# Recognizing a Basic Strand and Loop on a DUF1922 Protein

A surface that mixes positive charges with exposed hydrocarbon poses two problems at once. A binder must cover the nonpolar groups while leaving the nearby charges and backbone amides with suitable partners or access to water. The DUF1922 domain-containing protein from unclassified Candidatus Bathyarchaeota presents such a site, where arginines and lysines lie among leucines along a strand and its adjoining loop.

Target sequence, possibly one domain of the protein: MGAALSLGRYIVFICPRCGMPRYAREGQKTAKCLYCGFRISLNPLKVRILLRTESSRIAREAVEKYKAKSLPHRKKYFG

Starting minibinder, 86 residues: GPSPNALLFALSPRQHKRMIRMLYRFLRRMRRQGASKRRIRREFRRFIRRMPPLFRAVLRANRDAYLAALLEMYENGDDDDGYFNN

In silico complex, binder last:
């Protein structure tokens, strides 16, 4: 809530190519997937948006929670 | 009332996919009619009113985002929903 004057929100979304989650500020048109490099259109009809929040902390936590839950067999790609 | 974020989480993945398919049908209908952007905005309000209550609540809470997305896709001629596979 530290940037109330911006009225900006964060969105949490899923890469349509590889299924890995990310967050970004609402208003961006695209974002690169950090795992497969796909240029994701941040159009809610083209990408599954899990959450919109004013808090970057909540958005980041949602990404981590989703990763832990959804892709357990992908752990070798994280290191 | 619940926050807009809570409403997005209220939909199961299957319900979300169904709502998105209905939005794509709306987009295709507007394209078949050759609708202007002004008409799409007007028809989108009517479309929301006819949605099941949970979908209506989600769309109302996020109206500007979904409308902007529909208009962008309309202008680009984009109606391929295979991109969204939950």
């Amino acid at each position: 809530m530290g940037a109330a004057l911006s009225l900006g929100r964060y969105i949490v979304f899923i890469c349509p190519r590889c299924g890995m989650p990310r967050y970004a500020r609402e208003g961006q048109k695209t974002a690169k997937c950090l795992y497969c490099g796909f240029r994701i259109s941040l159009n809610p009809l083209k990408v599954r948006i899990l959450l919109r929040t004013e808090s970057s902390r909540i958005a980041r936590e949602a990404v981590e929670k989703y990763k832990a839950k959804s892709l357990p067999h992908r752990k070798k790609y994280f290191g | 009332g619940p926050s807009p974020n809570a409403l997005l989480f209220a939909l199961s993945p299957r319900q979300h996919k169904r709502m998105i398919r209905m939005l794509y049908r709306f987009l295709r209908r507007m394209r078949r009619q050759g609708a202007s952007k002004r008409r799409i905005r007007r028809e989108f309000r009517r479309f929301i009113r006819r949605m099941p209550p949970l979908f209506r609540a989600v769309l109302r809470a996020n109206r500007d985002a979904y409308l902007a997305a529909l208009l962008e896709m309309y202008e680009n001629g984009d109606d391929d929903d295979g991109y969204f596979n939950n």

Each candidate carried one binder substitution and was compared with the best design so far. All structures and outcomes came from computational prediction, and none was measured.

## Helix 1 and the C-terminal tail

Asn5Ala shortened a helix 1 residue that lay against target Leu51, Arg52 and Thr53 and hydrogen-bonded to the backbone of that arginine. Predicted binding was essentially unchanged. Alanine kept only a marginal contact with target Arg52, which suggests that the asparagine contributed little net benefit in the starting design.

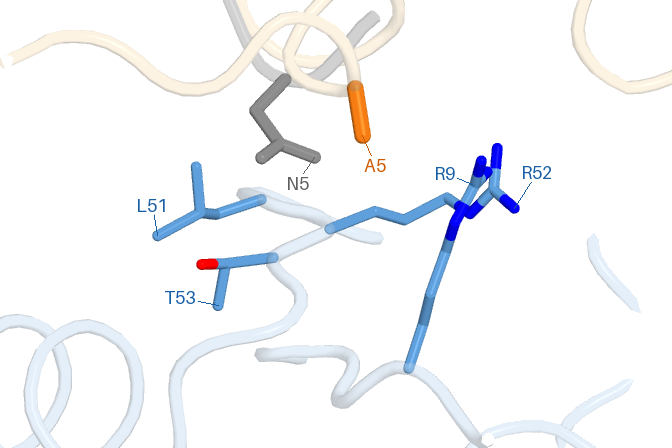
Asn5Ala, with the old side chain in gray, the new one in orange, and target Arg9, Leu51, Arg52 and Thr53 in blue. These views use one predicted model apiece and draw its polar contacts as dashes; the description keeps to bonds found in a majority of the models.

Asn5Leu replaced the same strand-contacting amide with a hydrocarbon of similar size. The substitution was computed to be neutral. Leucine only grazed target Lys65, while binder Leu11 gained a backbone hydrogen bond to target Arg48 and binder Leu8 left target Arg52. Gains and losses may have balanced.

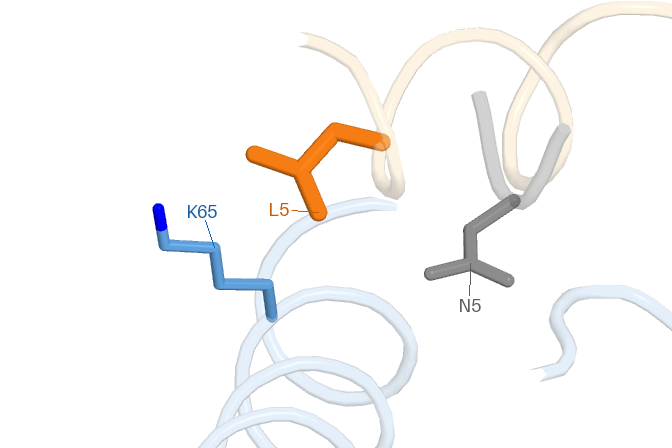
Asn5Leu near target Lys65, with the old binder laid onto the new pose.

Asn86Gln lengthened the C-terminal residue, which had no persistent contact with the target. By the model, this candidate was about as likely to bind as the start. Glutamine also stayed free. Binder Leu11 gained a backbone hydrogen bond to target Arg48, and binder Glu72 a salt bridge with target Lys29, without evident benefit.

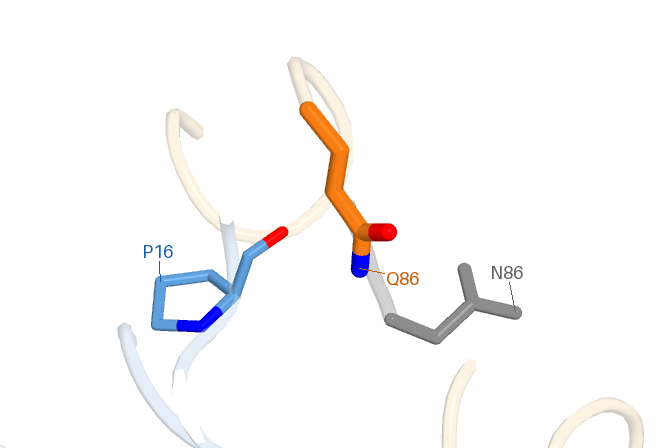
Asn86Gln and target Pro16, with the old binder superimposed on the new pose.

Tyr83Glu put a carboxylate in place of a ring in the tail that rested on target Pro16 and Lys46. Predicted binding stayed about the same. Glutamate found no lasting partner, and binder Leu8 lost contact with target Arg52. The ring's packing was apparently dispensable.

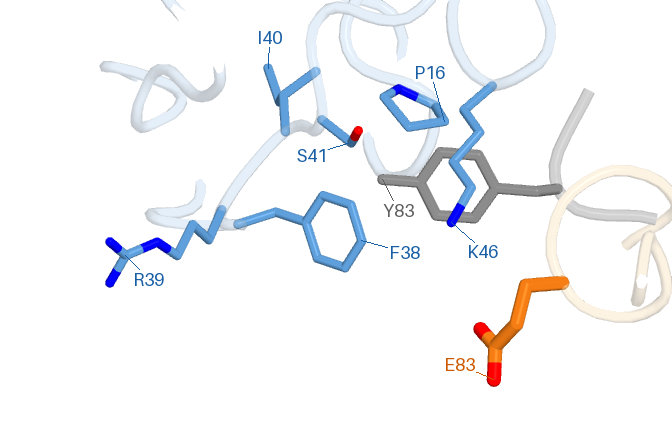
Tyr83Glu with target residues including Pro16, Phe38 and Lys46.

Asp78Glu added a methylene to the tail residue that formed a salt bridge with target Lys46. The computed effect was negligible, and the starting design remained the best so far. The bridge survived, probably because a loop and a flexible lysine can accommodate either length. Binder Leu11 again gained its bond to target Arg48 as binder Leu8 left target Arg52.

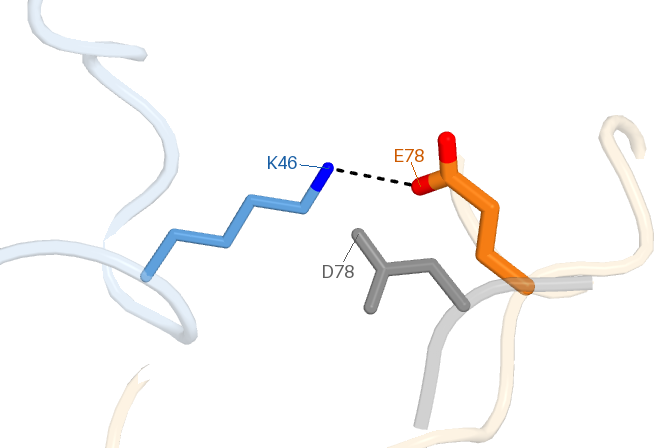
Asp78Glu beside target Lys46.

Phe9Met exchanged a helix 1 ring, which lay against target Leu50, for a flexible thioether chain. It was predicted to strengthen binding greatly and was carried forward. Methionine itself only brushed target Arg48 and Leu50, but the backbones of binder Leu8 and Leu11 both gained hydrogen bonds to target Arg48, while Leu8 gave up its packing on target Arg52. Removing the rigid ring may have let the end of helix 1 settle around target Arg48.

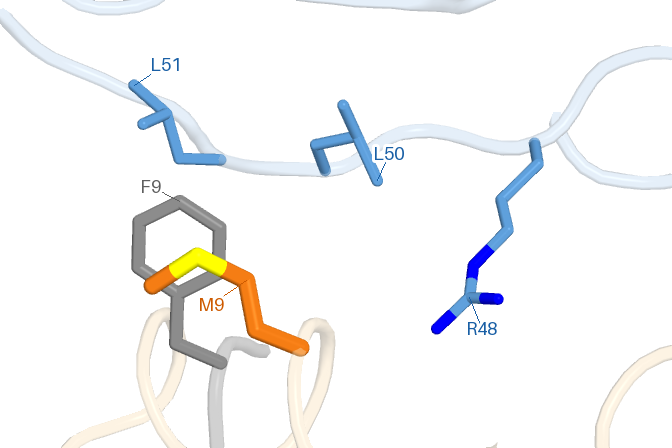
Phe9Met with target Arg48, Leu50 and Leu51.

## Around the target's proline and leucine loop

Ile20Phe enlarged a helix 2 residue that made glancing contact with target Pro44 and Leu45. Predicted binding was far weaker than for the Met9 design. The model could not place the binder reliably, so no new contacts could be read. One possibility is that the ring crowded the space occupied by target Leu45.

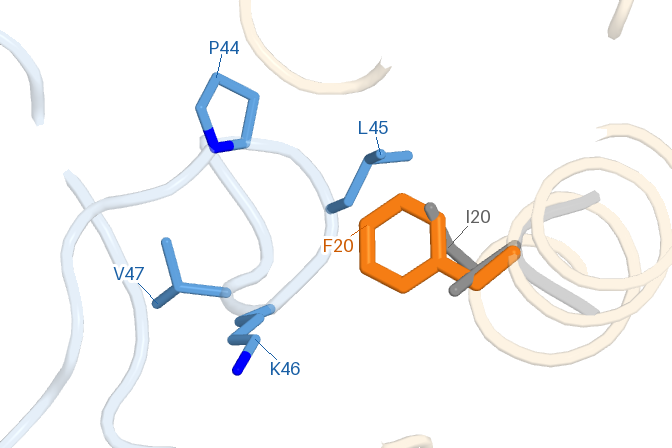
Ile20Phe with target Pro44, Leu45, Lys46 and Val47.

Ala65Lys introduced a long cationic side chain on helix 4, where alanine had scarcely reached target Pro44 and Arg52. It was computed to be unfavorable. Lysine formed a salt bridge with target Glu26 but also lay against target Arg52, bringing two positive charges together. That repulsion plausibly outweighed the new ion pair.

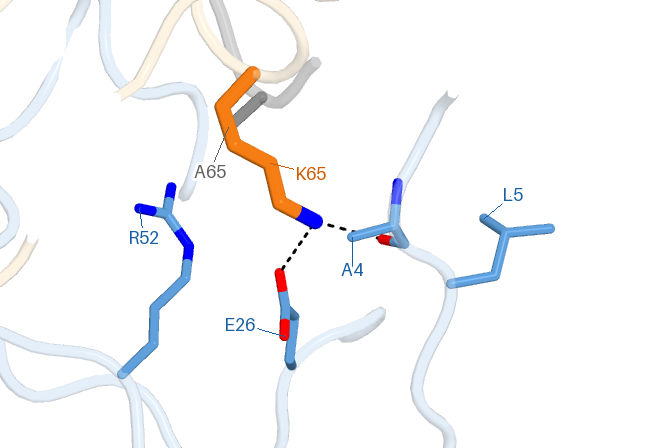
Ala65Lys with target Ala4, Leu5, Glu26 and Arg52.

Tyr83Ile replaced the ring on target Pro16 and Lys46 with a branched aliphatic group. Predicted binding held level. Isoleucine leaned on target Phe38 instead, consistent with a tail that could trade one peripheral contact for another at little cost.

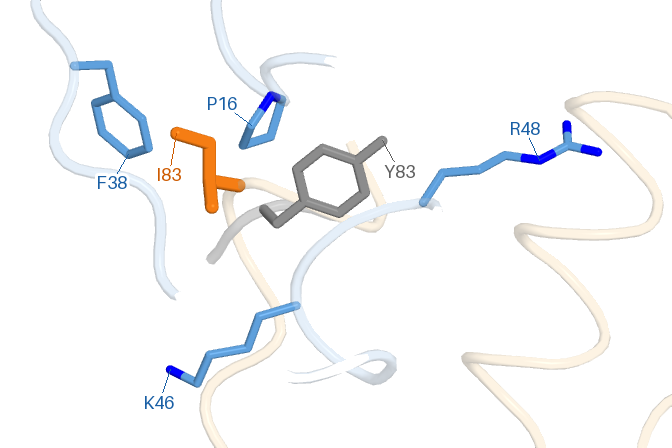
Tyr83Ile with target Pro16, Phe38, Lys46 and Arg48.

## Helix 1 along the target strand

Asn5Trp placed an indole where asparagine, in the Met9 design, touched target Leu51 and hydrogen-bonded to the backbone of target Arg52. This candidate was much less likely to bind, by the model. Tryptophan spread over target Leu50, Leu51 and Arg52 without making the hydrogen bond. Binder Leu8 reached target Ile49, but binder Met73 and Tyr83 lost contact with target Asn43 and Lys46, respectively. Broader local packing apparently could not repay the lost bond and the distant disturbance.

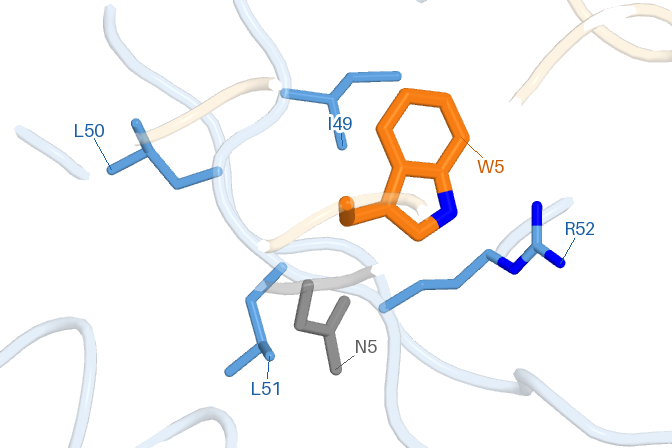
Asn5Trp with target Ile49, Leu50, Leu51 and Arg52.

Leu8Gln put a polar amide at a position that packed against target Leu50 and hydrogen-bonded through its backbone to target Arg48. It was predicted to weaken binding. Glutamine only skimmed target Arg48, Ile49 and Leu50, and the backbone bond disappeared, although binder Pro13 now met that arginine. Leucine's fit probably helped hold its own main chain in bonding position.

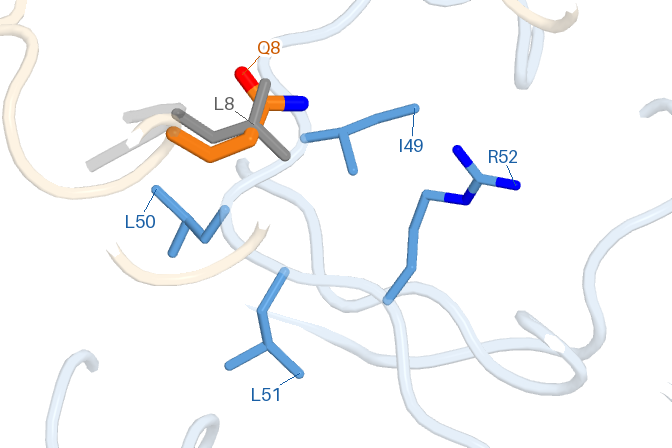
Leu8Gln beside target Ile49, Leu50, Leu51 and Arg52.

## Helix 4 and the adjoining tail

Tyr66Ile removed the binder ring that rested on target Pro44. Predicted binding became far weaker. Isoleucine made only slight contact with target Leu45, and binder Leu8 lost its bond to target Arg48, even as binder Met9 gained packing on target Leu50 and the target's own Tyr66. Aromatic faces pair well with proline rings, and a shorter, branched side chain probably could not supply that support.

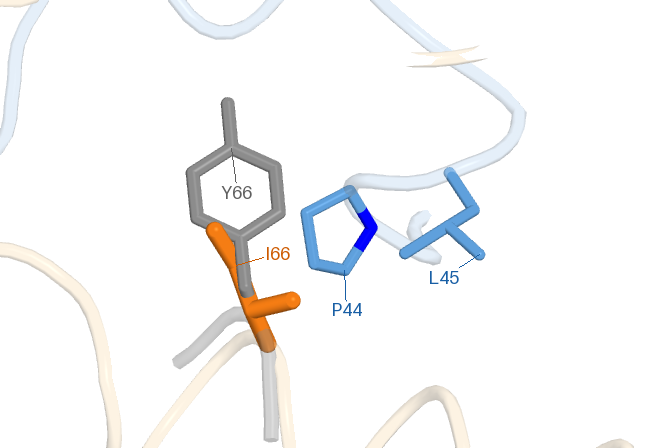
Binder Tyr66Ile with target Pro44 and Leu45.

Ala65Met extended an uncharged chain from the position that had only just reached target Pro44 and Arg52. It was computed to be favorable, and the design with both Met9 and Met65 became the best so far. Methionine packed against target Pro44, Ile49 and Arg52. Binder Glu72 gained a hydrogen bond to target Asn43, while binder Asn62 lost one to target Arg52. Methionine likely filled the gap between loop and strand without the charge penalty of lysine.

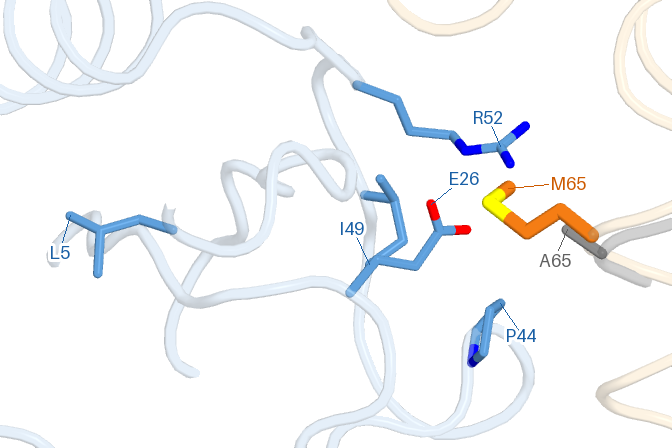
Ala65Met with target Leu5, Glu26, Pro44, Ile49 and Arg52.

Phe84Tyr added a hydroxyl to a tail ring that had no regular partner on the target. Predicted binding was about equal to that of the two-methionine design, so the substitution was not kept. Tyrosine settled against target Lys46, but this peripheral contact seemed to be worth little.

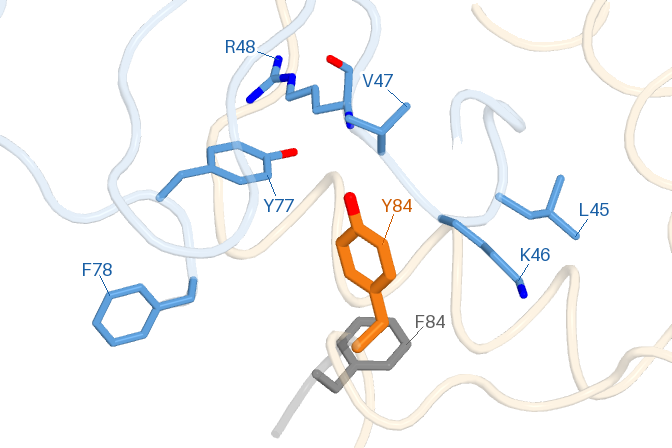
Phe84Tyr with target residues including Leu45, Lys46, Val47 and Arg48.

## Across the strand and loop

Leu8Trp enlarged the residue that covered target Leu50 and offered its backbone to target Arg48. It was computed to be strongly unfavorable. The indole lay on target Ile49, Leu51 and Arg52 instead, without the backbone bond, and binder Ala69 and Glu72 lost their hydrogen bonds to target Asn43. Bulk on helix 1 may have pried helix 4 from its position on the loop.

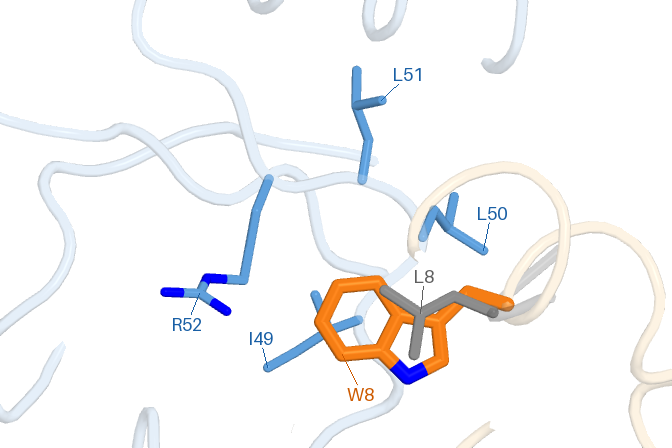
Leu8Trp with target Ile49, Leu50, Leu51 and Arg52.

Asn5Leu, now made in the two-methionine design, removed the amide that touched target Leu51 and bonded to the backbone of target Arg52. Here it was predicted to weaken binding greatly. Leucine packed against target Leu51 and Ala62 but could not make the bond, and binder Ala69 and Glu72 again lost theirs to target Asn43. Since the same substitution had been neutral at the start, the asparagine may have mattered only once the rest of the interface was well seated.

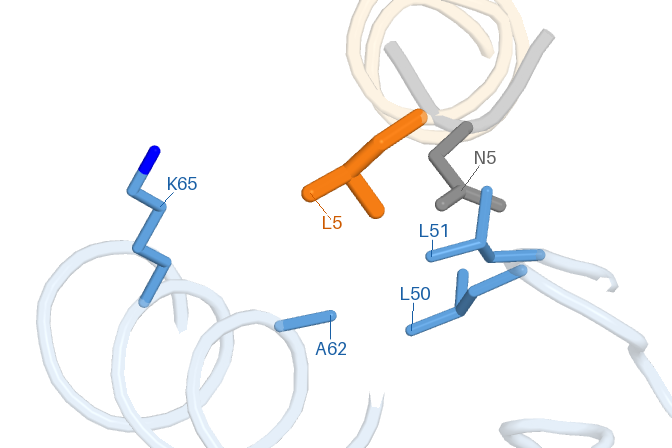
Asn5Leu with target Leu50, Leu51, Ala62 and Lys65, the old binder overlaid on the new pose.

Tyr66Asn exchanged the binder ring on target Pro44 for a small amide. By the model, this candidate was far less likely to bind. Asparagine contacted target Leu45 and the binder shifted: its His16 and Ile20 made new contacts around target Leu45 and Lys46, while its Asn5 and Leu8 lost their hydrogen bonds to the strand. Together with the isoleucine result, this suggested that the ring helped orient the whole binder.

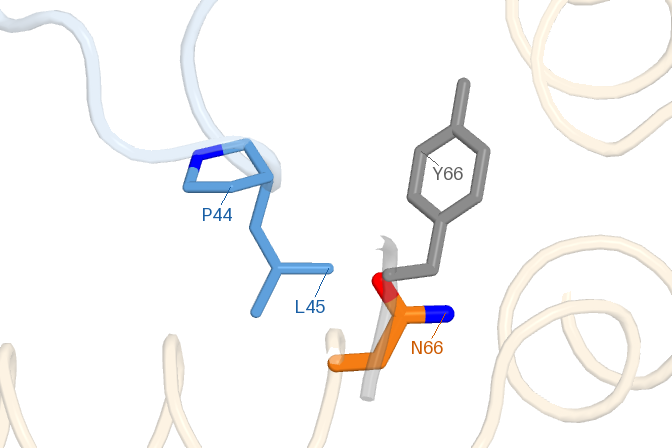
Binder Tyr66Asn beside target Pro44 and Leu45.

Leu8Val shortened the residue that engaged target Leu50 through its side chain and target Arg48 through its backbone. Predicted binding was much weaker. Valine kept no persistent contact, binder Asn5 left target Leu51, and binder Glu72 lost its bond to target Asn43. Contacts from binder Pro13 to target Arg48 and binder Asn62 to target Arg52 did not compensate. Valine probably lacked the reach, and its beta branch suits helices less well. With glutamine and tryptophan also disfavored, the position appeared to need both leucine's shape and its nonpolar character.

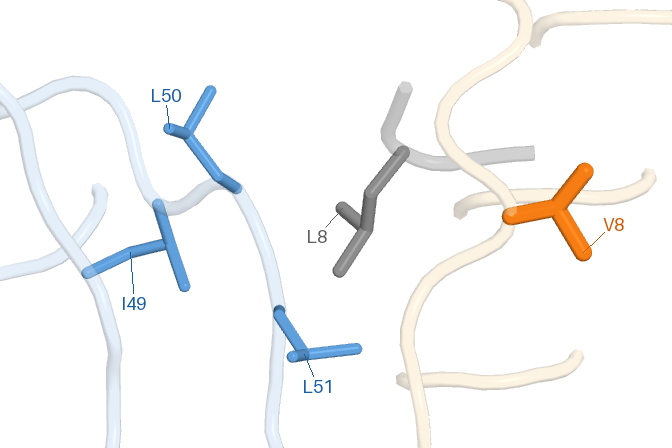
Leu8Val with target Ile49, Leu50 and Leu51.

Tyr83Phe removed the hydroxyl from the tail ring that lay against target Lys46. The substitution was computed to be neutral and was not kept. Phenylalanine had no lasting contact with the target, which agreed with the glutamate and isoleucine results in suggesting that little depended on this position.

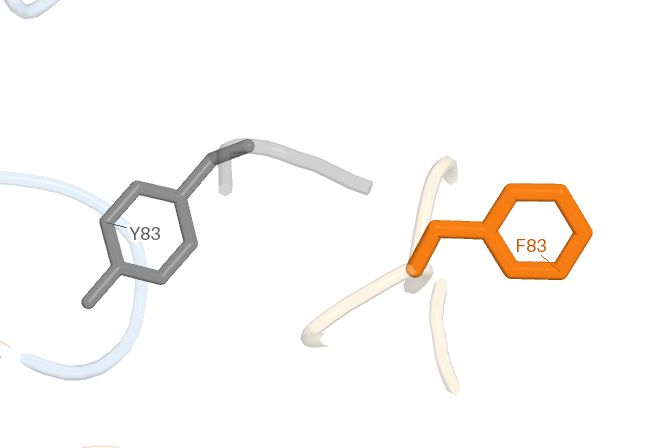
Tyr83Phe, with the old binder laid onto the new pose and no target residue near enough to draw.

## The assembled interface

The best design overall was Phe9Met + Ala65Met, with a confidently modelled interface and far stronger predicted binding than the start.

Its sequence: GPSPNALLMALSPRQHKRMIRMLYRFLRRMRRQGASKRRIRREFRRFIRRMPPLFRAVLRANRDMYLAALLEMYENGDDDDGYFNN

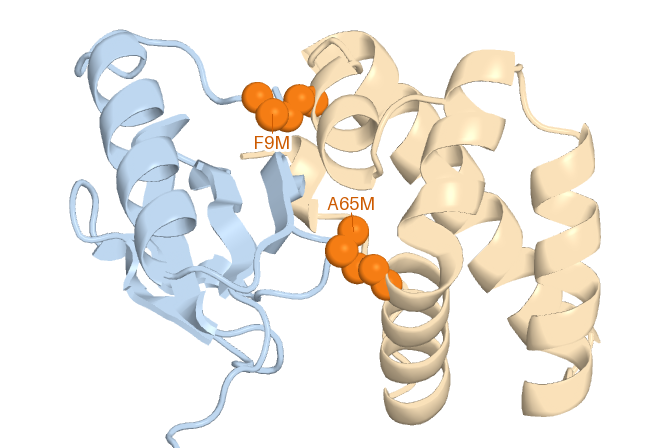
The whole final complex, with the target in pale blue, the binder in pale orange, and binder Met9 and Met65 as orange spheres.

Along the target strand, the predictions favored precise fit over bulk. Binder Asn5 supplied an amide for the backbone of target Arg52, binder Leu8 covered target Leu50, and the backbones of binder Leu8 and Leu11 engaged target Arg48. At binder position 9, flexible methionine, which in the final design touched target Tyr66, was preferred to phenylalanine.

At the loop, the predictions favored an aromatic ring at binder position 66 against target Pro44, beside a long, uncharged side chain at 65. Binder Ile20, Leu23, Tyr24, Leu70 and Met73 surrounded target Leu45, although only Ile20 was varied. In the binder's tail, either acidic residue at 78 paired with target Lys46, and the substitutions at 83, 84 and 86 made little difference.

The predictions argued against a bulky ring at binder positions 5, 8 or 20, a shorter or polar residue at 8, loss of the ring at 66, and a positive charge at 65 beside target Arg52. Once the interface was well seated, they also disfavored trading the hydrogen bond of binder Asn5 for extra hydrophobic contact.